Biochemist: The target is endoribonuclease YbeY from Actinomycetota: MTLTCENETSYQIDLEALKAQAEFLFTALQLHADTELSITLVSSADMEELHLEWMQEPGATDILSFPMDELRPSSDPQPGILGDIAICPEFVEADPDRAGMAMTQRMEFLLVHGMLHLIGYDHATEDEYDAMFAFQDELLQQWQGARSAVGGARD

The starting minibinder is: SRPWYDRIVARMVGREVLRAYLRERGRDEDDFRKYRLRSAERHWDEEHDRYWYVIRLRDGDREVEVYAYYDGDRLVYETYDQ

A model of the two together, with the target as the first chain:
Amino acid sequence: MTLTCENETSYQIDLEALKAQAEFLFTALQLHADTELSITLVSSADMEELHLEWMQEPGATDILSFPMDELRPSSDPQPGILGDIAICPEFVEADPDRAGMAMTQRMEFLLVHGMLHLIGYDHATEDEYDAMFAFQDELLQQWQGARSAVGGARD
Amino acid sequence: SRPWYDRIVARMVGREVLRAYLRERGRDEDDFRKYRLRSAERHWDEEHDRYWYVIRLRDGDREVEVYAYYDGDRLVYETYDQ
Repeated sequence: MTLTCENETSYQIDLEALKAQAEFLFTALQLHADTELSITLVSSADMEELHLEWMQEPGATDILSFPMDELRPSSDPQPGILGDIAICPEFVEADPDRAGMAMTQRMEFLLVHGMLHLIGYDHATEDEYDAMFAFQDELLQQWQGARSAVGGARD
Repeated sequence: SRPWYDRIVARMVGREVLRAYLRERGRDEDDFRKYRLRSAERHWDEEHDRYWYVIRLRDGDREVEVYAYYDGDRLVYETYDQ
């Protein structure tokens, strides 16, 4: 098992949905199917500790991404370690801008965002910002379409 | 008690070790794609009251094992070819 998703919190989050989205993104981002990725849902206390130790920043945040092999899209991808993503559901839920957007939708956006950071997308400049968000939006729409087609099909 | 936390921190230290390894050899410090970080582990050293790290990386056909710790802000490490 090269893709793991663990919930270290009491929040009710569909981990199988997150794993399915990550697998979809491996294909969409032209990464090897056996790419290693670890996704961990963490408490605010743990996120705060990680944020301070790694970033020297106080307080929790919604997501942190930790690249490993710096994998990139390729027409002939090789297996490797993409890295780690830590998400804090408590912080995400408390975000005052989440009105009208379900927790599931916020988590889907964060996973796309986190995976783009792991493959080297950045938004330090206006051009990088525009390119990253345009690609994010397209990937999110593709996932939502794929999820609806599969989830809506039978029993 | 939190293997996921130890994994993340150890991997971040491993990337700094890889940069130092490449710098010592006059190579591009950000050439992570050519040099693979294979594993990173964090351990507590009760005698010195600090963390220490075991980093394994691939340099071409060689496997290299690195033992590291921080002395204040300074990274201290030793490399062993395997």

Structural biologist: Every structure, gain, loss and neutral effect here is a computational estimate, not a measurement.

Biochemist: The first trial is W4R/R15W/R42N. Binder W4 touches target E8, T40, V42 and D46, while its R15 and R42 pair with target E70 and E53. Better or worse?

Structural biologist: Far worse; predicted binding drops, and no reliable pose emerges. Losing an aromatic anchor and acid-facing charges together is probably too much.

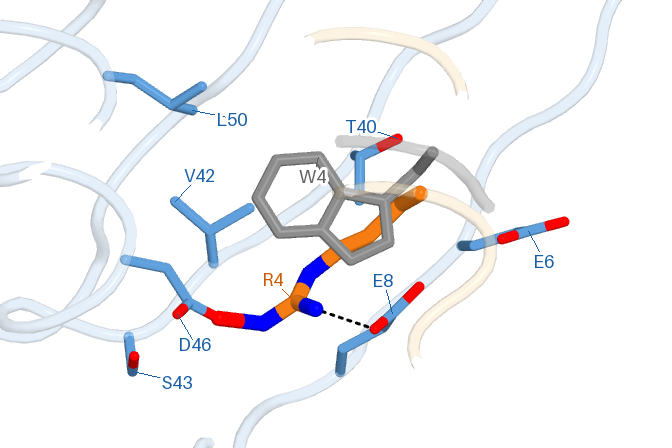
W4R near target E8, T40, V42 and D46, with the old side chain gray, the new orange and target residues blue. These views use one predicted model apiece and draw its polar contacts as dashes; some don't hold up in repeat predictions, and the text doesn't count them.

Biochemist: Would R2L/Y5H/D30N compromise the hold? Binder R2 pairs with target D46 and E49, Y5 lies against target E49, L50 and E53, and D30 makes no steady contact.

Structural biologist: Yes, severely, the predictions say. L2 disengages, and H5 keeps target L50 and E53 but loses E49, probably leaving that acidic helix poorly covered.

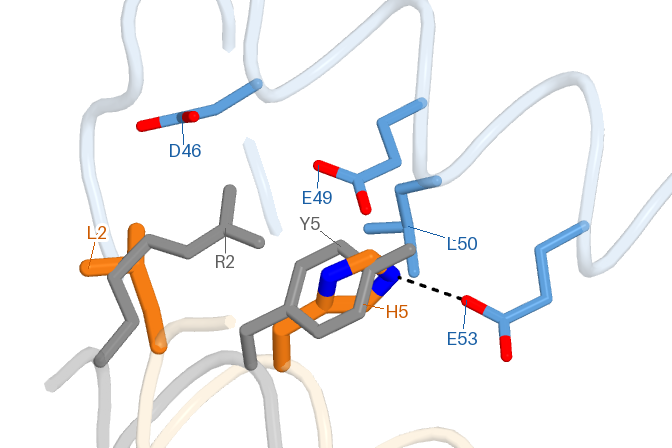
Y5H and R2L near target D46, E49, L50 and E53.

Biochemist: Predict engagement for R2N/W4H/Y5D, which replaces the binder residues around target D46 and E49.

Structural biologist: Expect far weaker engagement, with no dependable pose. The large rings are gone, and aspartate may repel the target's acids.

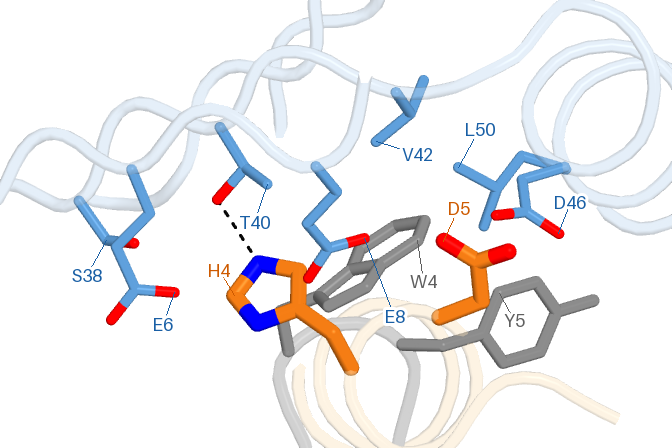
W4H and Y5D near target T40, V42, D46 and L50.

Biochemist: Should I order V9L/M12Q/R15K? Binder V9 touches target E53, M12 meets target W54 and F66, and R15 reaches target P67, M68 and E70.

Structural biologist: Predicted binding improves, so this becomes the template for further mutations. L9 adds target L50. Q12 keeps the aromatic contacts, and both it and K15 hydrogen-bond to the target's P67 backbone. Fuller packing and backbone bonding may share the credit.

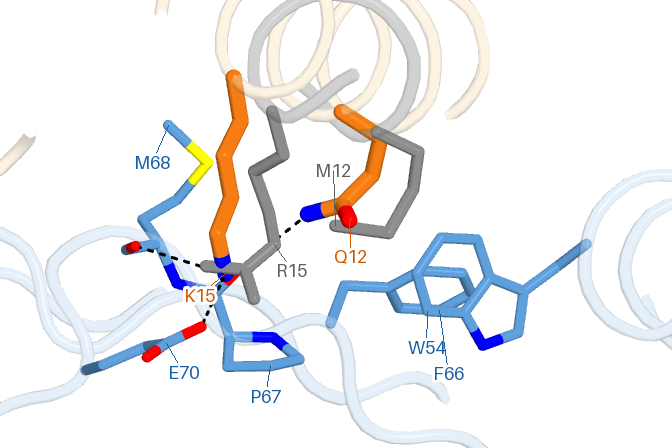
R15K and M12Q near target W54, F66, P67 and E70.

Biochemist: Would R2L/R19S/F32M loosen the grip? Binder R2 pairs with target D46 and E49, R19 with target E70, and F32 rests on target D69 and E70.

Structural biologist: Unlikely; the modelled hold is about the same, and the template stays. L2 grazes target D46 while S19 and M32 disengage, suggesting the old contacts are dispensable.

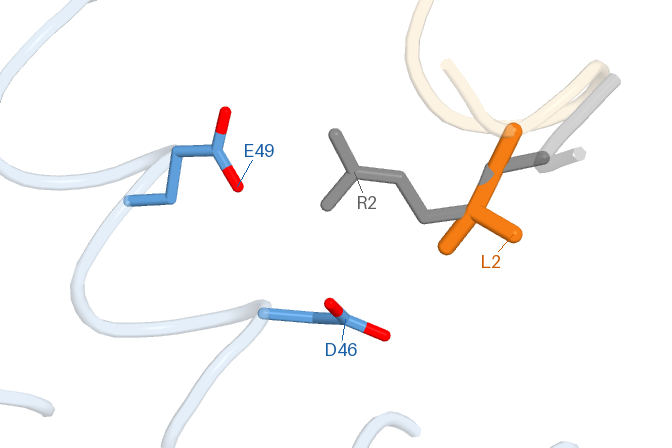
R2L near target D46 and E49.

Biochemist: What follows from Q12R/F32D/Y70W? Binder Q12 contacts target W54, F66 and P67, F32 meets target D69 and E70, and Y70 has no steady partner.

Structural biologist: Weaker predicted engagement. R12 retains only target W54, and neither D32 nor W70 engages. Arginine may fit poorly where glutamine reaches the backbone.

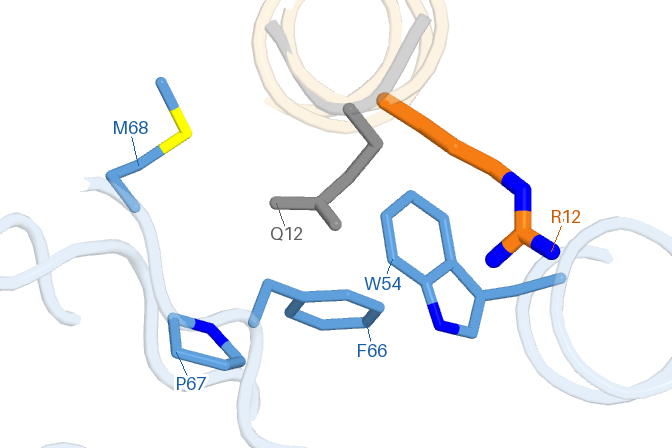
Q12R near target W54, F66 and P67.

Biochemist: Is R11Y/F32L/L37E better or worse? Binder R11 contacts target M68 and D84, F32 touches target D69 and E70, and L37 brushes target M68.

Structural biologist: Neither; predicted binding is similar, so the template stands. Y11 keeps target M68, L32 keeps target D69, and E37 is free. A new salt bridge from binder R38 to target D69 may offset the one lost to D84.

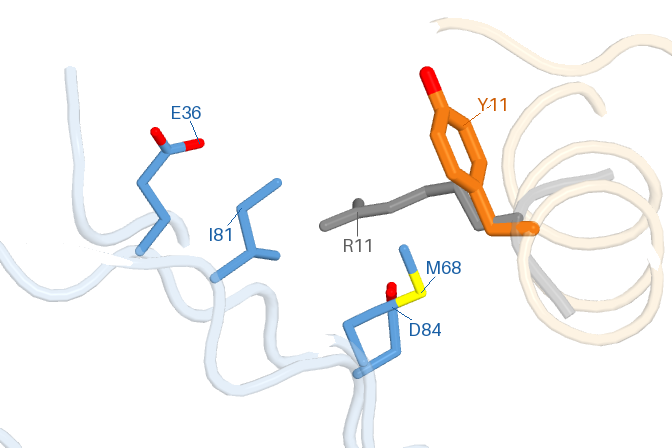
R11Y near target M68, I81 and D84.

Biochemist: Would R2K/I8V/Q12A compromise the hold? Binder R2 pairs with target D46 and E49, I8 sits on target F66 and D84, and Q12 bonds to target P67.

Structural biologist: Yes, the computed hold weakens. K2 loses target E49, V8 keeps its partners with less bulk, and A12 loses the backbone bond. The shorter side chains probably fill the site less well.

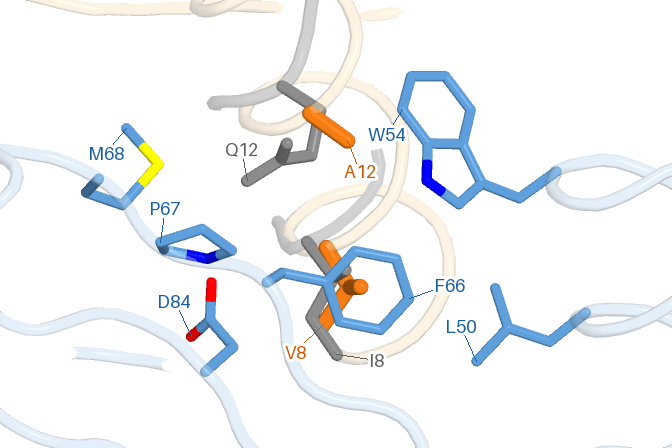
Q12A and I8V near target W54, F66, P67 and D84.

Biochemist: Predict the consequence of R2F/I8A/R33Y. Binder R2 and I8 have those same partners, and R33 contacts target D69 and E70.

Structural biologist: Engagement is expected to fall sharply. No trustworthy pose shows why, though alanine may leave a gap over target F66.

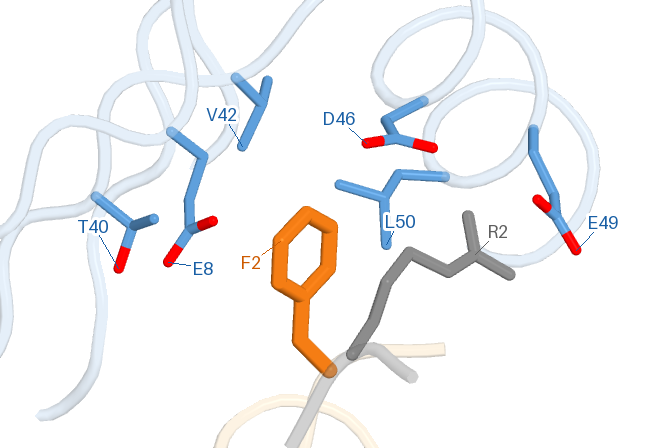
R2F near target D46 and E49.

Biochemist: Is R7L/L9Y/K15T worth ordering? Binder R7 pairs with target D84, L9 touches target L50 and E53, and K15 holds target P67, M68 and E70.

Structural biologist: Predicted binding is far worse. L7 and T15 only skim the surface, and Y9 trades target L50 for W54. Lost polar bonds and a bulky ring could both contribute.

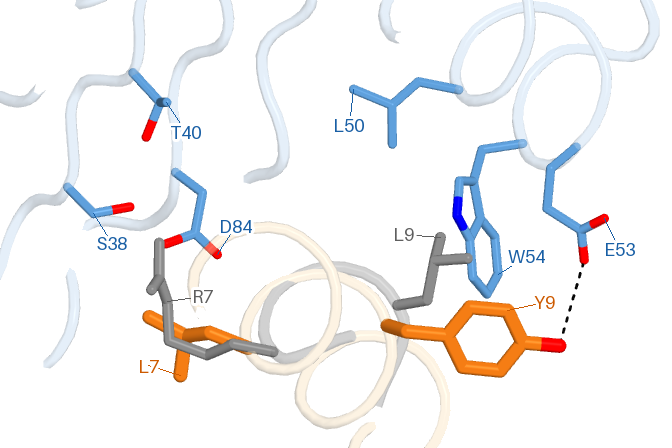
L9Y and R7L near target L50, E53, W54 and D84.

Biochemist: Would L9Y/R11Y/R33Q weaken the hold? The old residues touch target L50 and E53, M68 and D84, and D69 and E70, respectively.

Structural biologist: Yes, greatly, as modelled. Y9 again misses target L50, Y11 swaps target D84 for I81, and Q33 disengages. Since R11Y is tolerated in an earlier combination, suspicion leans toward L9Y, though it isn't isolated.

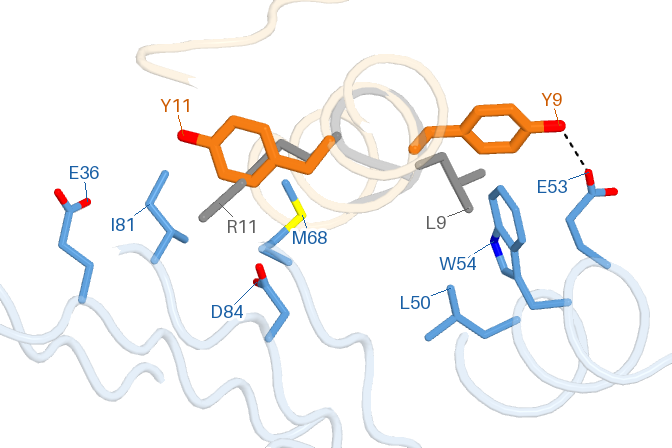
R11Y and L9Y near target E53, W54, M68 and I81.

Biochemist: And engagement with Y5M/L9K/R11W? Binder Y5 and L9 share target L50 and E53, while R11 contacts target M68 and D84.

Structural biologist: Far weaker, by prediction. K9 gains salt bridges to target E49 and E53 but leaves L50, M5 lacks the bond to target E53, and W11 loses target D84. Charge pairing apparently cannot cover those losses.

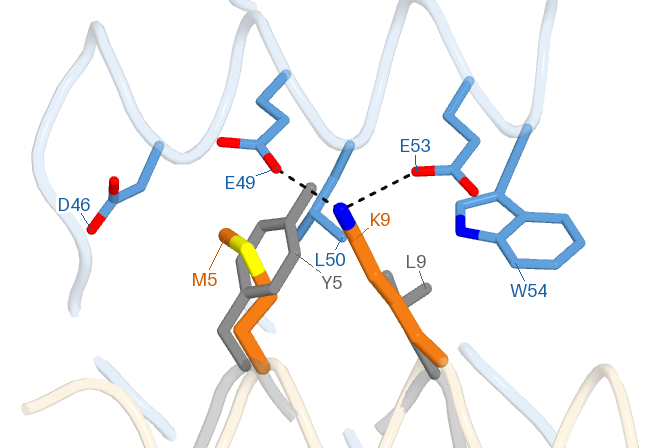
Y5M and L9K near target E49, L50 and E53.

Biochemist: Does K34A/Y35R/T79V bind better or worse? None of these binder residues steadily touches the target.

Structural biologist: Better; predicted binding improves, making this the template. A34 nestles against target M68 and I81, and its backbone hydrogen-bonds to target D69. R35 also meets target I81, while V79 stays free. The loop probably settles closer, outweighing K15's lost salt bridge to target E70.

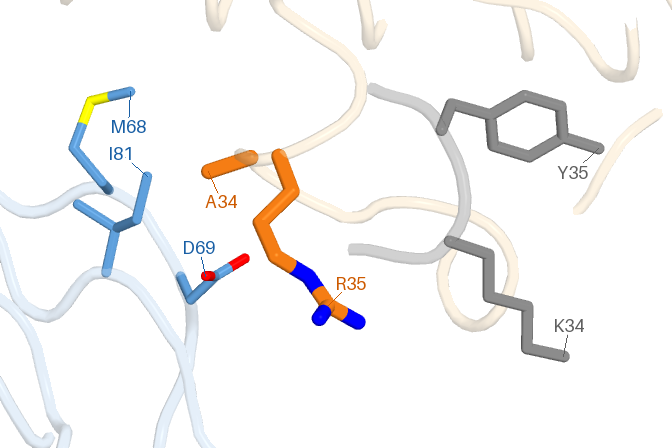
K34A and Y35R near target M68, D69 and I81, with the old binder overlaid on the new pose.

Biochemist: Would R2Y/W4Y/K15I compromise that hold? Binder R2 pairs with target D46 and E49, W4 covers the patch around target V42, and K15 contacts target P67 and M68.

Structural biologist: Yes, a large loss is predicted, with no convincing pose. Tyrosine may cover too little, and isoleucine's side chain cannot hydrogen-bond.

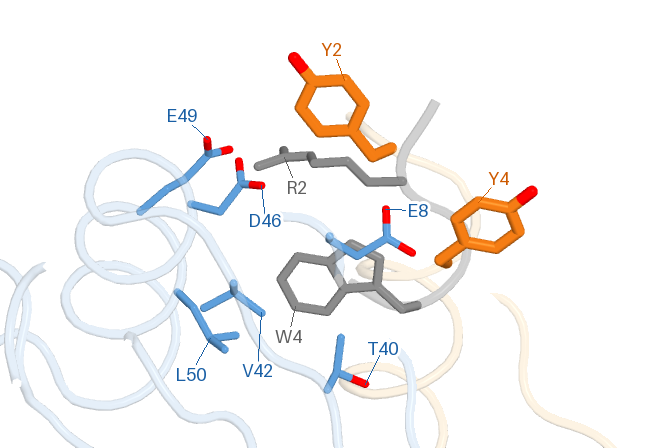
W4Y and R2Y near target V42, D46 and E49, overlaid on the earlier pose.

Biochemist: Predict the effect of V13I/A34Y/R35E. Binder V13 touches target W54, A34 meets target M68, D69 and I81, and R35 shares that I81.

Structural biologist: Expect weaker engagement. I13 keeps target W54, Y34 shifts to target P79, G80 and I81, and E35 lets go. Added bulk or negative charge may unseat the loop near target D69.

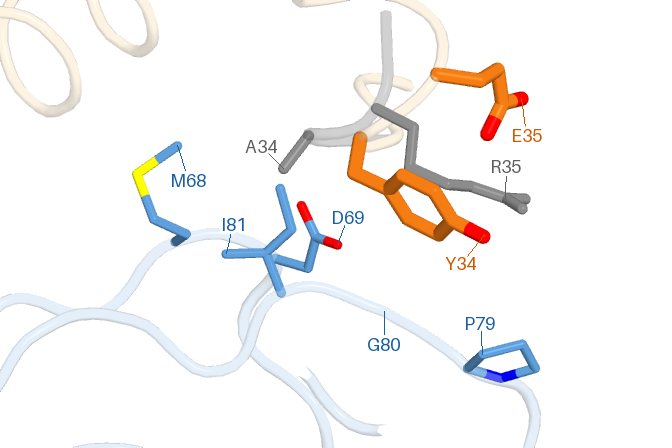
A34Y and R35E near target D69, P79, G80 and I81.

Biochemist: Should I order I8N/R11L/R19Y? Binder I8 lies on target F66 and D84, while its R11 and R19 pair with target D84 and E70.

Structural biologist: Computed binding drops steeply, leaving no credible pose. A polar asparagine against target F66 is a plausible cause, alongside the lost charges.

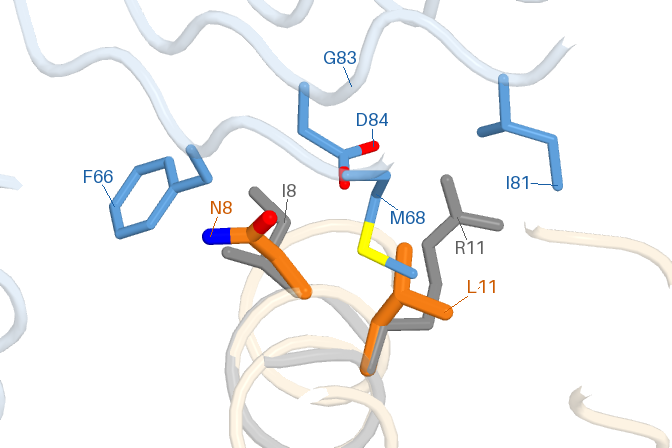
I8N and R11L near target F66, M68 and D84, overlaid on the earlier pose.

Biochemist: Would R7E/R19M/F32N loosen the hold? Binder R7 bonds to target S38 and D84, R19 pairs with target E70, and F32 grazes target M68 and D69.

Structural biologist: Unlikely; the predicted hold stays about the same, so the template is kept. E7 and M19 disengage, but N32 touches target G80 and hydrogen-bonds to the target backbone at Q78 and P79, perhaps compensating.

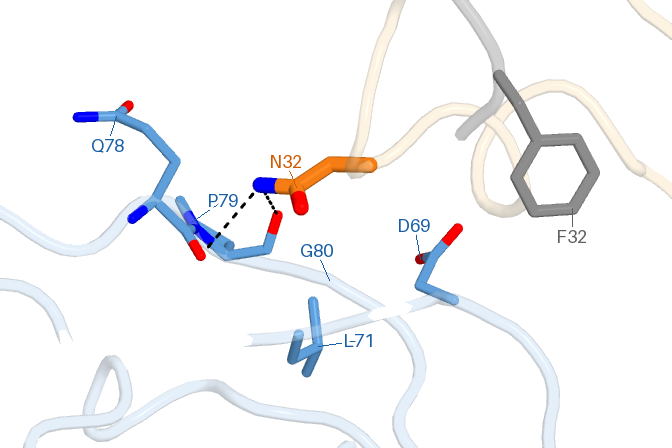
F32N near target Q78, P79 and G80, with the old binder overlaid on the new pose.

Biochemist: Which design comes out best?

Structural biologist: The predictions favor the one carrying V9L/M12Q/R15K and K34A/Y35R/T79V: SRPWYDRILARQVGKEVLRAYLRERGRDEDDFRARRLRSAERHWDEEHDRYWYVIRLRDGDREVEVYAYYDGDRLVYEVYDQ

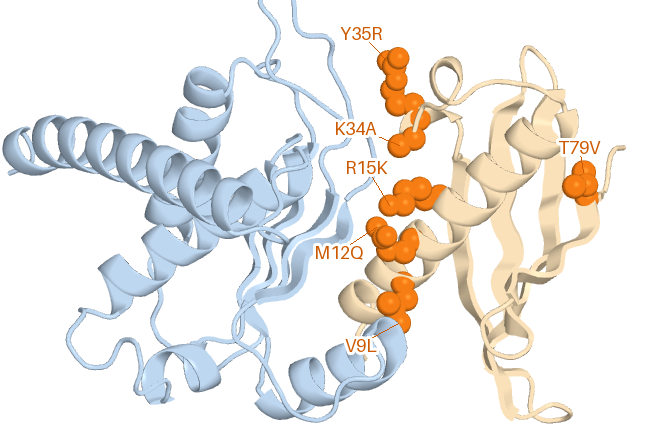
The final complex, target pale blue and binder pale orange, with side chains that differ from the start as orange spheres.

Biochemist: So what does this target want from a binder?

Structural biologist: The predictions favor a helix with closely fitted packing: W4 over target T40 and V42, Y5 and L9 against target L50 and E53, and I8 on target F66. They also favor hydrogen-bond donors, Q12 and K15, reaching the target's P67 backbone, and a loop with small A34 and neighboring R35 against target I81.

The binder's arginines suit this acidic surface, but those at 2, 7, 11 and 19 are each replaceable in some combination. Designs fare worse when they replace W4 or Y5, shrink I8 or make it polar, put tyrosine or lysine at 9, lose the backbone bonds from 12 or 15, or combine bulk at 34 with an acid at 35. Because the mutations come in groups, each preference remains an inference.